# Designing a nanobody against a mycobacterial mycothiol-dependent enzyme

The target is a maleylpyruvate isomerase family mycothiol-dependent enzyme from Mycobacterium.

Target sequence: MADDEVAALHLAVCRRFGEAVRSAHGRWDRRSPCEEWDARGVLEHVIGFHDVLVLRPLQLKPDRPRDDPQARWQLTYDALRAAFESGRMTQLDAYRLMPNLTRDVLVHTWDLARAVGRTIGWIPHGAGSSTTACLLTRGP

Starting nanobody, numbered sequentially like the target: QVQLQESGGGLVQAGGSLRLSCVASGRPVSDLAMVWFRQAPGKERKFVAAIVGGYIVYAESVKGRFTISRDNAKNTVHLQMNSLKPEDTAVYYCHSEDPLLMKEYWGKGTQVTVSS

Folding the sequences together gives this model.
């Protein structure tokens, strides 16, 4: 897959995650399918792995307000787009993982939507995440 | 509260090897994003390697020479550094991120000096 196609797919899935973030207004303390995470925890997990795997290696991690989840995601998305537009993404070791990260964002979009009581029509019924997906980033 | 302590730095000849360790306390390393950074004199801190969940990534300058690993039983992250070059000379910092608490933690660093 050409670099432009990899980036376009990942950014498209990130935009869908942004839709779930906007629909979560006022419901960030709702419990998610992950036993230990509320909706805010799902958001911060997605932000966190992008920071560690992509943005920090490129020195593009933005400053973010602590108490504005929508702004926190928007700043993350903008930084990711800048990372891809810079042309440095193909030299980043995480590039080889991008299909995995794209799938993880999609799974966590479902987790967030379920936490806040929203059905996202482009995600098939029953295709959402499980407790196993939540455990992948916690290690063993 | 997470505390991080690096060890294993020292003076080594070019082509040699060192193994750095970062012992964490307060949280299991399996629940954290664990990152190595380095800072050469007069330079910014630069990313070296990270382990988070099942993912491992390296800076291009160290790929194939350095290996990051996690020992959950000892709550420790290691950086095996092989084929060392003078340009690897830096203070190496262990860094941890806990996205659930929105907190970052830094060790005090360990000096690595590679002589030609």
């Amino acid at each position: 897959m050409a670099d432009d196609e990899v980036a376009a797919l990942h950014l498209a899935v990130c935009r869908r995650f942004g839709e779930a973030v906007r629909s979560a207004h006022g419901r960030w303390d709702r419990r998610s399918p992950c036993e230990e995470w509320d909706a805010r925890g799902v958001l911060e997990h997605v932000i966190g792995f992008h920071d560690v795997l992509v943005l920090r290696p490129l020195q593009l991690k933005p400053d973010r307000p602590r108490d504005d989840p929508q702004a926190r995601w928007q700043l993350t998305y903008d930084a990711l787009r800048a990372a891809f537009e810079s042309g440095r993404m193909t030299q980043l070791d995480a590039y080889r993982l991008m299909p995995n990260l794209t799938r993880d964002v999609l799974v966590h979009t479902w987790d967030l939507a379920r936490a806040v009581g929203r059905t996202i029509g482009w995600i098939p019924h029953g295709a959402g995440s499980s407790t196993t997906a939540c455990l992948l980033t916690r290690g063993p | 509260q997470v505390q991080l302590q690096e060890s294993g730095g020292g003076l080594v000849q070019a082509g040699g090897s060192l193994r750095l360790s970062c012992v964490a306390s307060g949280r299991p390393v399996s629940d954290l994003a664990m990152v190595w950074f380095r800072q050469a004199p007069g330079k910014e801190r630069k990313f070296v390697a990270a382990i988070v969940g099942g993912y491992i990534v390296y800076a291009e300058s160290v790929k194939g020479r350095f290996t990051i690993s996690r020992d959950n039983a000892k709550n420790t992250v290691h950086l095996q550094m092989n084929s060392l070059k003078p340009e690897d000379t830096a203070v190496y910092y262990c860094h941890s991120e806990d996205p659930l608490l929105m907190k970052e933690y830094w060790g005090k660093g360990t000096q690595v000096t590679v002589s030609s």

The structures and binding effects below may be plausible, but all are computed rather than measured.

## Round 1: S30F, Y58H and L101V

Together, S30F, Y58H and L101V leave the binder's predicted hold on the target far looser. Originally, the binder's Ser30 in CDR1 grazes target residues 137 to 140, Leu101 in CDR3 brushes target Arg66, and Tyr58 in CDR2 makes a backbone hydrogen bond to target Asp93. The mutant cannot be placed reliably, so the cause is unclear. The starting design remains the baseline.

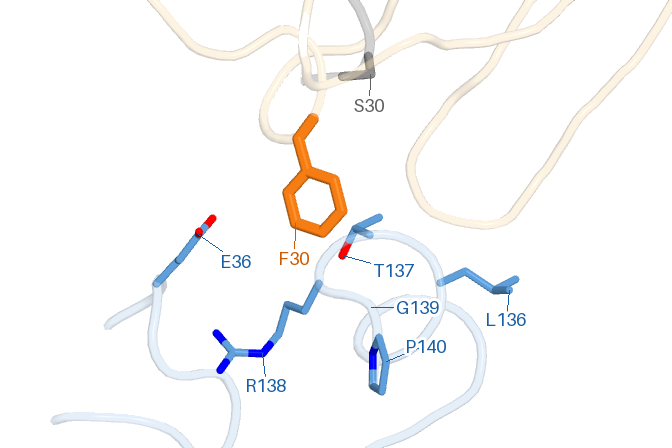
S30F near target Thr137 to Pro140, with the old side chain in gray, the new one in orange and target residues in blue. Only one of the repeated predictions is pictured each time, with dashes for its possible hydrogen bonds; only those that persist from model to model count as bonds in the text.

## Round 2: V52M and E97W

Bearing V52M and E97W, the binder is predicted to bind much less strongly. In the baseline, its Val52 in CDR2 rests against target Leu53, while Glu97 in CDR3 forms a salt bridge with target Arg56, despite the nearby negative charge of Asp51. Tryptophan cannot supply that bridge, a plausible cost, though no trustworthy complex emerges to check it.

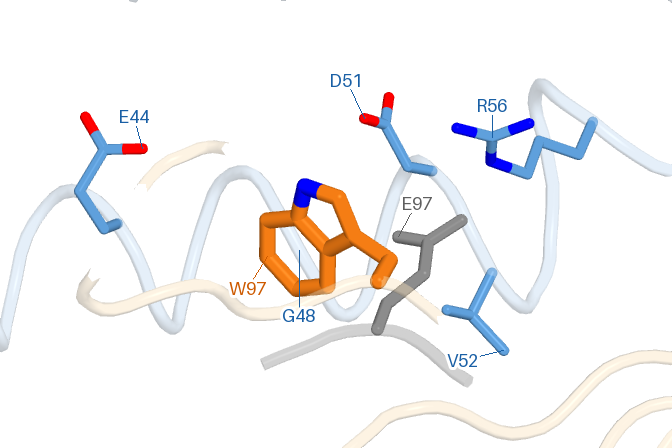
E97W beside target Asp51, Val52 and Arg56.

## Round 3: G53Y, L100P and L101A

According to the structural model, G53Y, L100P and L101A greatly increase binding. The binder's Gly53 in CDR2 only skims the target, whereas tyrosine lies against target His45 and Thr137. In CDR3, Pro100 keeps leucine's contacts with target Trp37 and Gly41 and adds His45, while Ala101 has no lasting contact.

The binder's Val52 also reaches target Val52, and its Pro99 now meets target Gly48. Extra packing and a stiffer CDR3 could both contribute. All three mutations enter the baseline.

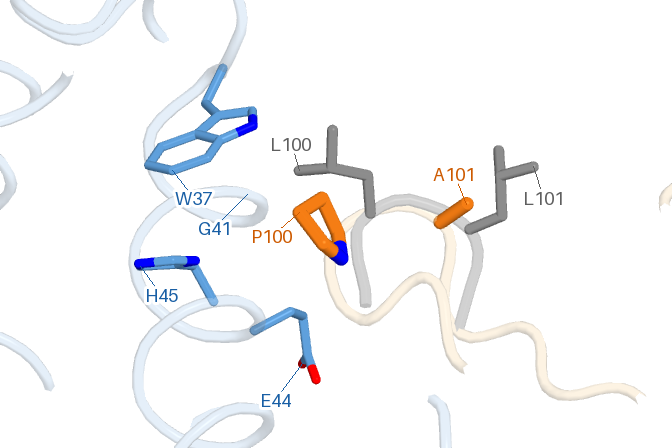
L100P and L101A near target Trp37, Gly41 and His45.

## Round 4: Y53W, G54K and Y55S

The computed verdict on Y53W, G54K and Y55S is a large loss, with no dependable binding arrangement. In the baseline, the binder's Tyr55 packs against target Leu53, Leu97, Asn100 and Leu101 and hydrogen-bonds to Asp104. Serine is probably too short for that job. However, this round also enlarges the binder's residue 53 and puts a charge at 54, near target Gly139 and Pro140, so any of the changes could matter.

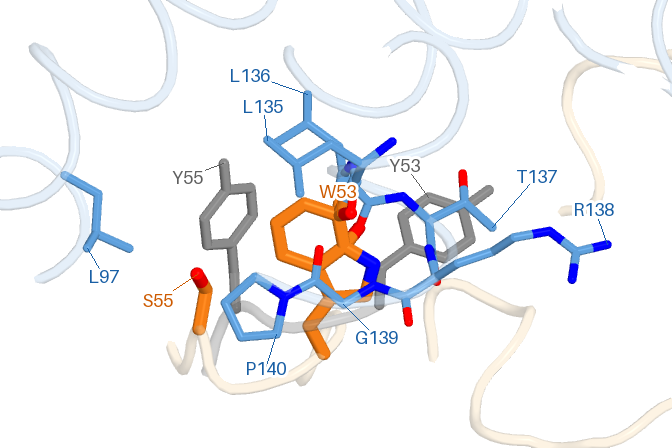
Y53W and Y55S with target Leu97 and Leu135 to Pro140.

## Round 5: A50W, M102Q and E104Q

With A50W, M102Q and E104Q in place, predicted binding is much weaker than the baseline's. The binder's Ala50 in CDR2 sits at the edge of target Val52, where tryptophan may not fit. In CDR3, Met102 leans on target Glu44 and Arg66, and Glu104 pairs with Arg56. The glutamines make the first more polar and the second neutral, but the modelled complex is too uncertain to show the consequences.

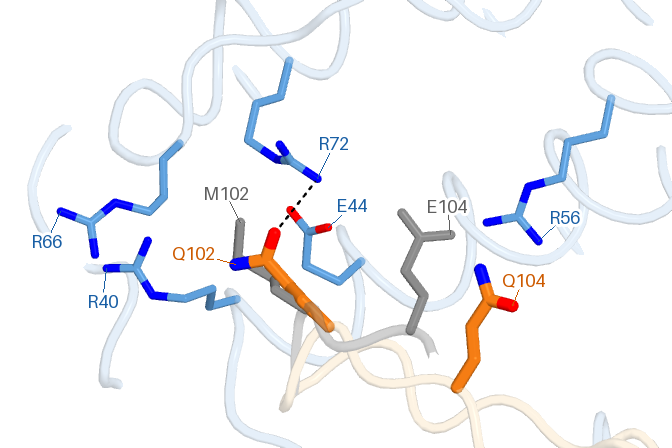
M102Q and E104Q among target Glu44, Arg56 and Arg66.

## Round 6: Y53Q and P99R

The mutant carrying Y53Q and P99R should bind far less avidly than the baseline. The binder's Gln53 hydrogen-bonds to target His45 but gives up tyrosine's contact with Thr137. Arg99 keeps proline's contact with target Gly48, hydrogen-bonds to its backbone and reaches Glu44. Meanwhile, the binder's Glu97 leaves target Val52, and Met102 leaves target Arg66. The new hydrogen bonds apparently fail to make up for the altered packing.

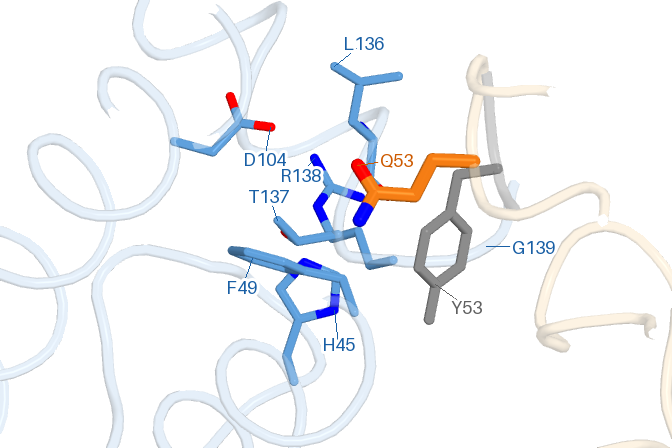
Y53Q near target His45 and Thr137.

## Round 7: A33V and Y55H

A33V and Y55H loosen the modelled grip considerably. Valine at binder position 33, in CDR1, touches target Val52 just as alanine does. His55, though, retains only target Leu97, losing Leu53, Asn100, Leu101 and the hydrogen bond to Asp104. The smaller, more polar ring is the likelier culprit, although the mutations are not tested separately.

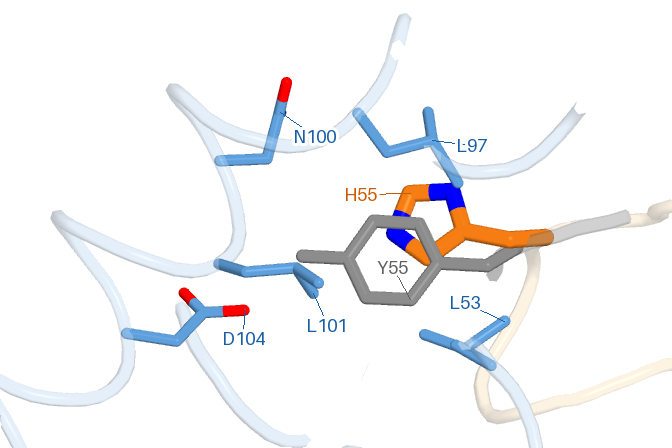
Y55H among target Leu53, Leu97, Asn100, Leu101 and Asp104.

## Round 8: D31L and G54E

Carrying D31L and G54E, the binder is expected to bind more strongly. The contacts do not explain why. In CDR1, Leu31 gives up aspartate's salt bridge with target Arg138 and finds no stable partner. In CDR2, Glu54 only brushes target Leu136 and Arg138, where glycine brushes Gly139 and Pro140. Both mutations join the baseline.

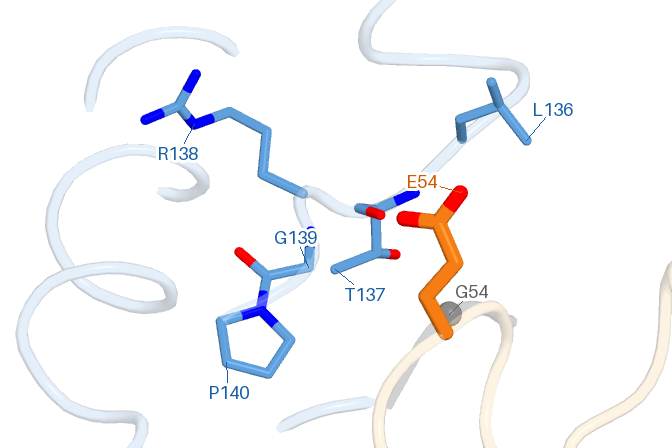
G54E beside target Leu136 to Pro140.

## Round 9: A50P, E54V and P99V

In the model, A50P, E54V and P99V sharply decrease binding, and no convincing complex forms. The binder's Ala50 and Glu54 touch the target only lightly in the baseline, while Pro99 sits against target Gly48. Adding proline at 50 and removing it at 99 might disturb the backbone, but that is conjecture.

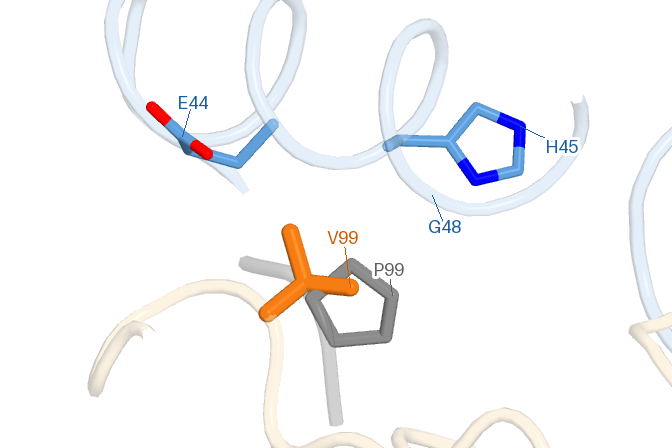
P99V near target Glu44, His45 and Gly48.

## Round 10: L31D, Y53G and P99F

For L31D, Y53G and P99F, the predicted verdict is a gain. Where the binder's Pro99 meets only target Gly48, phenylalanine spreads across His45, Gly48, Phe49 and Val52. A broad, nonpolar ring seems well suited to this helix face, since glycine's lack of a side chain leaves room for it.

The other mutations restore starting residues. The binder's Asp31 does not recover its salt bridge, and Gly53 surrenders tyrosine's packing on target His45 and Thr137. Phe99 is therefore the likeliest contributor, though it is not isolated. This variant becomes the baseline.

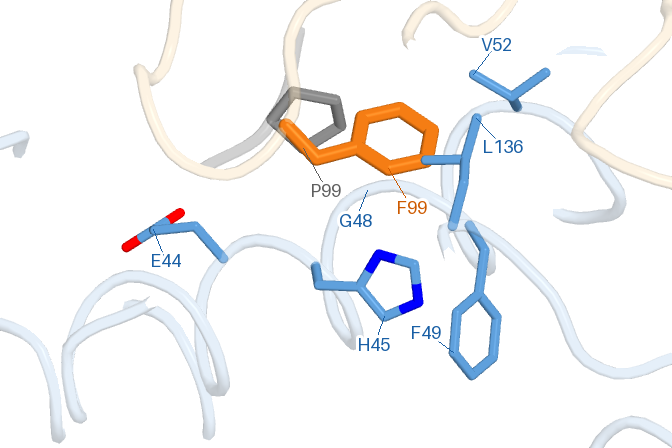
P99F with target His45, Gly48, Phe49 and Val52.

## Round 11: S30G, D31S and F99D

With S30G, D31S and F99D, computed binding is far weaker than the baseline's. Binder positions 30 and 31 make no persistent contact before or after. Asp99 hydrogen-bonds to target His45 but abandons Gly48, Phe49 and Val52 and lies against Glu44, another acid. The binder's Pro100 also parts from target Trp37. Lost nonpolar packing and charge repulsion are reasonable explanations.

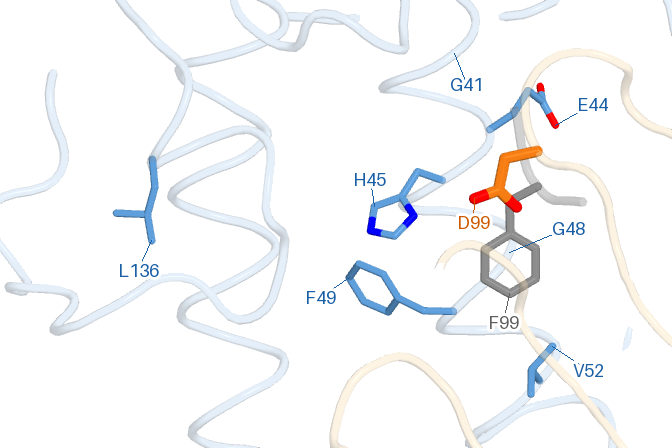
F99D near target Glu44, His45 and Phe49.

## Round 12: Y55T, Y58F and E97Y

The Y55T, Y58F and E97Y mutant should bind much less avidly, and its placement is unreliable. Threonine probably cannot match the reach of the binder's Tyr55 toward target Leu101 and Asp104, and Tyr97 lacks glutamate's charge for pairing with target Arg56. Y58F looks milder, because that residue bonds to target Asp93 through its backbone.

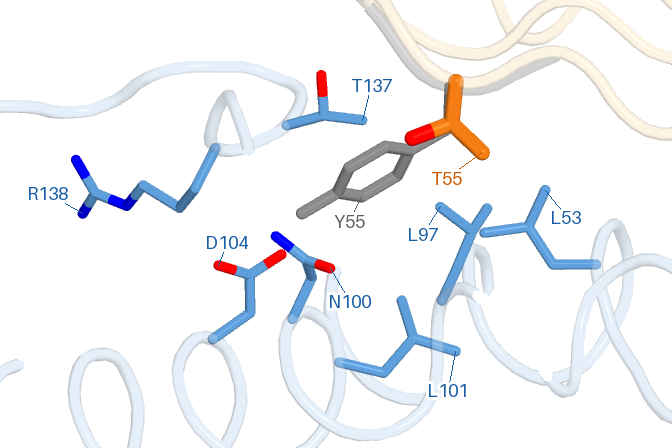
Y55T laid onto the baseline's pose, near target Leu97, Asn100, Leu101 and Asp104.

## Round 13: A33Q and V57R

A33Q and V57R leave the predicted hold far looser. The binder's Ala33 rests on target Val52, and its Val57 in CDR2 nestles against target Leu53, Asp93 and Ala94. Longer polar side chains may crowd these spots, even with Asp93 available to arginine. The model finds no credible arrangement to confirm this.

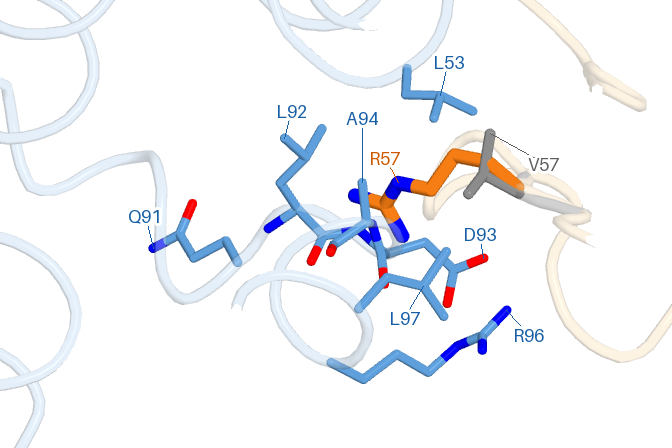
V57R laid onto the baseline's pose, near target Leu53, Asp93 and Ala94.

## Round 14: D31S, V35P and F99E

Bearing D31S, V35P and F99E, the binder is modelled as binding less strongly. Its residue 31 still has no regular partner, and Pro35 in CDR1 packs against target Val52, which valine only grazes. Glu99, like aspartate, sits against target Glu44 and His45 and loses Gly48, Phe49 and Val52. Again, an acid seems a poor substitute for the ring.

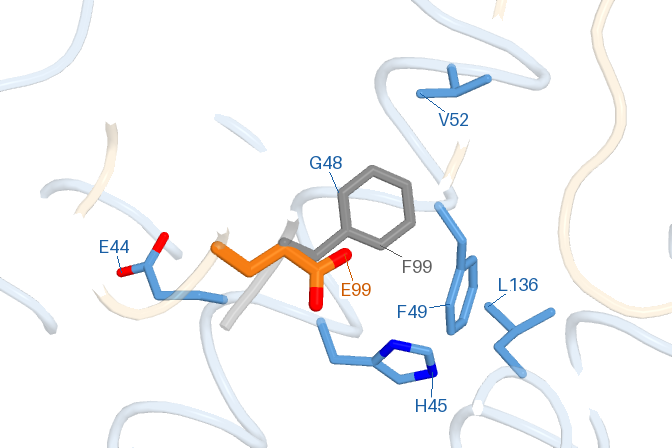
F99E near target Glu44, His45 and Phe49.

## Round 15: G53L, Y58R and H95Q

The structural model has G53L, Y58R and H95Q greatly decreasing binding. The binder's Leu53 settles against target Leu136 and Gly139. Arg58 keeps the backbone bond to target Asp93 and adds a salt bridge, while Gln95 in CDR3 hydrogen-bonds to target Arg56, which histidine only brushes.

However, the binder's Ala33 and Val52 both lose target Val52, and Tyr55 loses target Asn100. That central packing may matter more than the additions. The baseline stands.

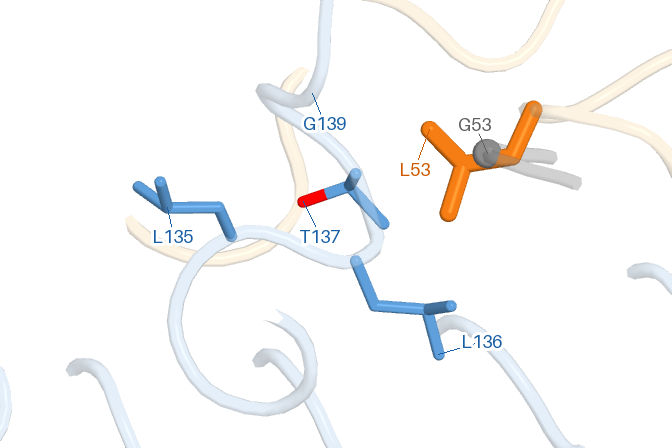
G53L beside target Leu136, Thr137 and Gly139.

## What this target wants from a binder

The best design comes from round 10. It differs from the start by G54E, P99F, L100P and L101A, and is predicted to bind far better, with a confidently modelled interface.

Final sequence: QVQLQESGGGLVQAGGSLRLSCVASGRPVSDLAMVWFRQAPGKERKFVAAIVGEYIVYAESVKGRFTISRDNAKNTVHLQMNSLKPEDTAVYYCHSEDFPAMKEYWGKGTQVTVSS

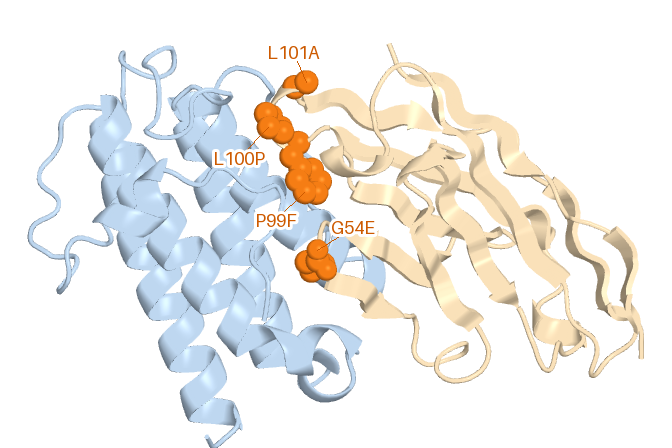
The final complex, with the target in pale blue, the binder in pale orange and side chains that differ from the start as orange spheres.

The predictions favor two aromatic anchors on the binder. Phe99 covers target His45, Gly48, Phe49 and Val52, while Tyr55 packs against target Leu97, Asn100 and Leu101 and hydrogen-bonds to Asp104.

They also favor compact nonpolar residues at binder positions 33, 52 and 57, around target Val52 and Leu53, with Pro100 on target Trp37 and Met102 against target Glu44 and Arg66. The binder's framework adds Phe37 on target Arg56 and Phe47 on target Pro57.

For polar contacts, the favored design keeps acids at binder positions 97 and 104 for target Arg56, and Lys63 for target Asp93. The backbones of binder residues 56 and 58 bond to target Arg96 and Asp93.

Since mutations always come in groups, individual effects are inferred. Still, the predictions argue against shrinking the binder's Tyr55, putting a charge at 99, enlarging 33 or 57, removing the acids at 97 and 104, or trading central packing for extra hydrogen bonds.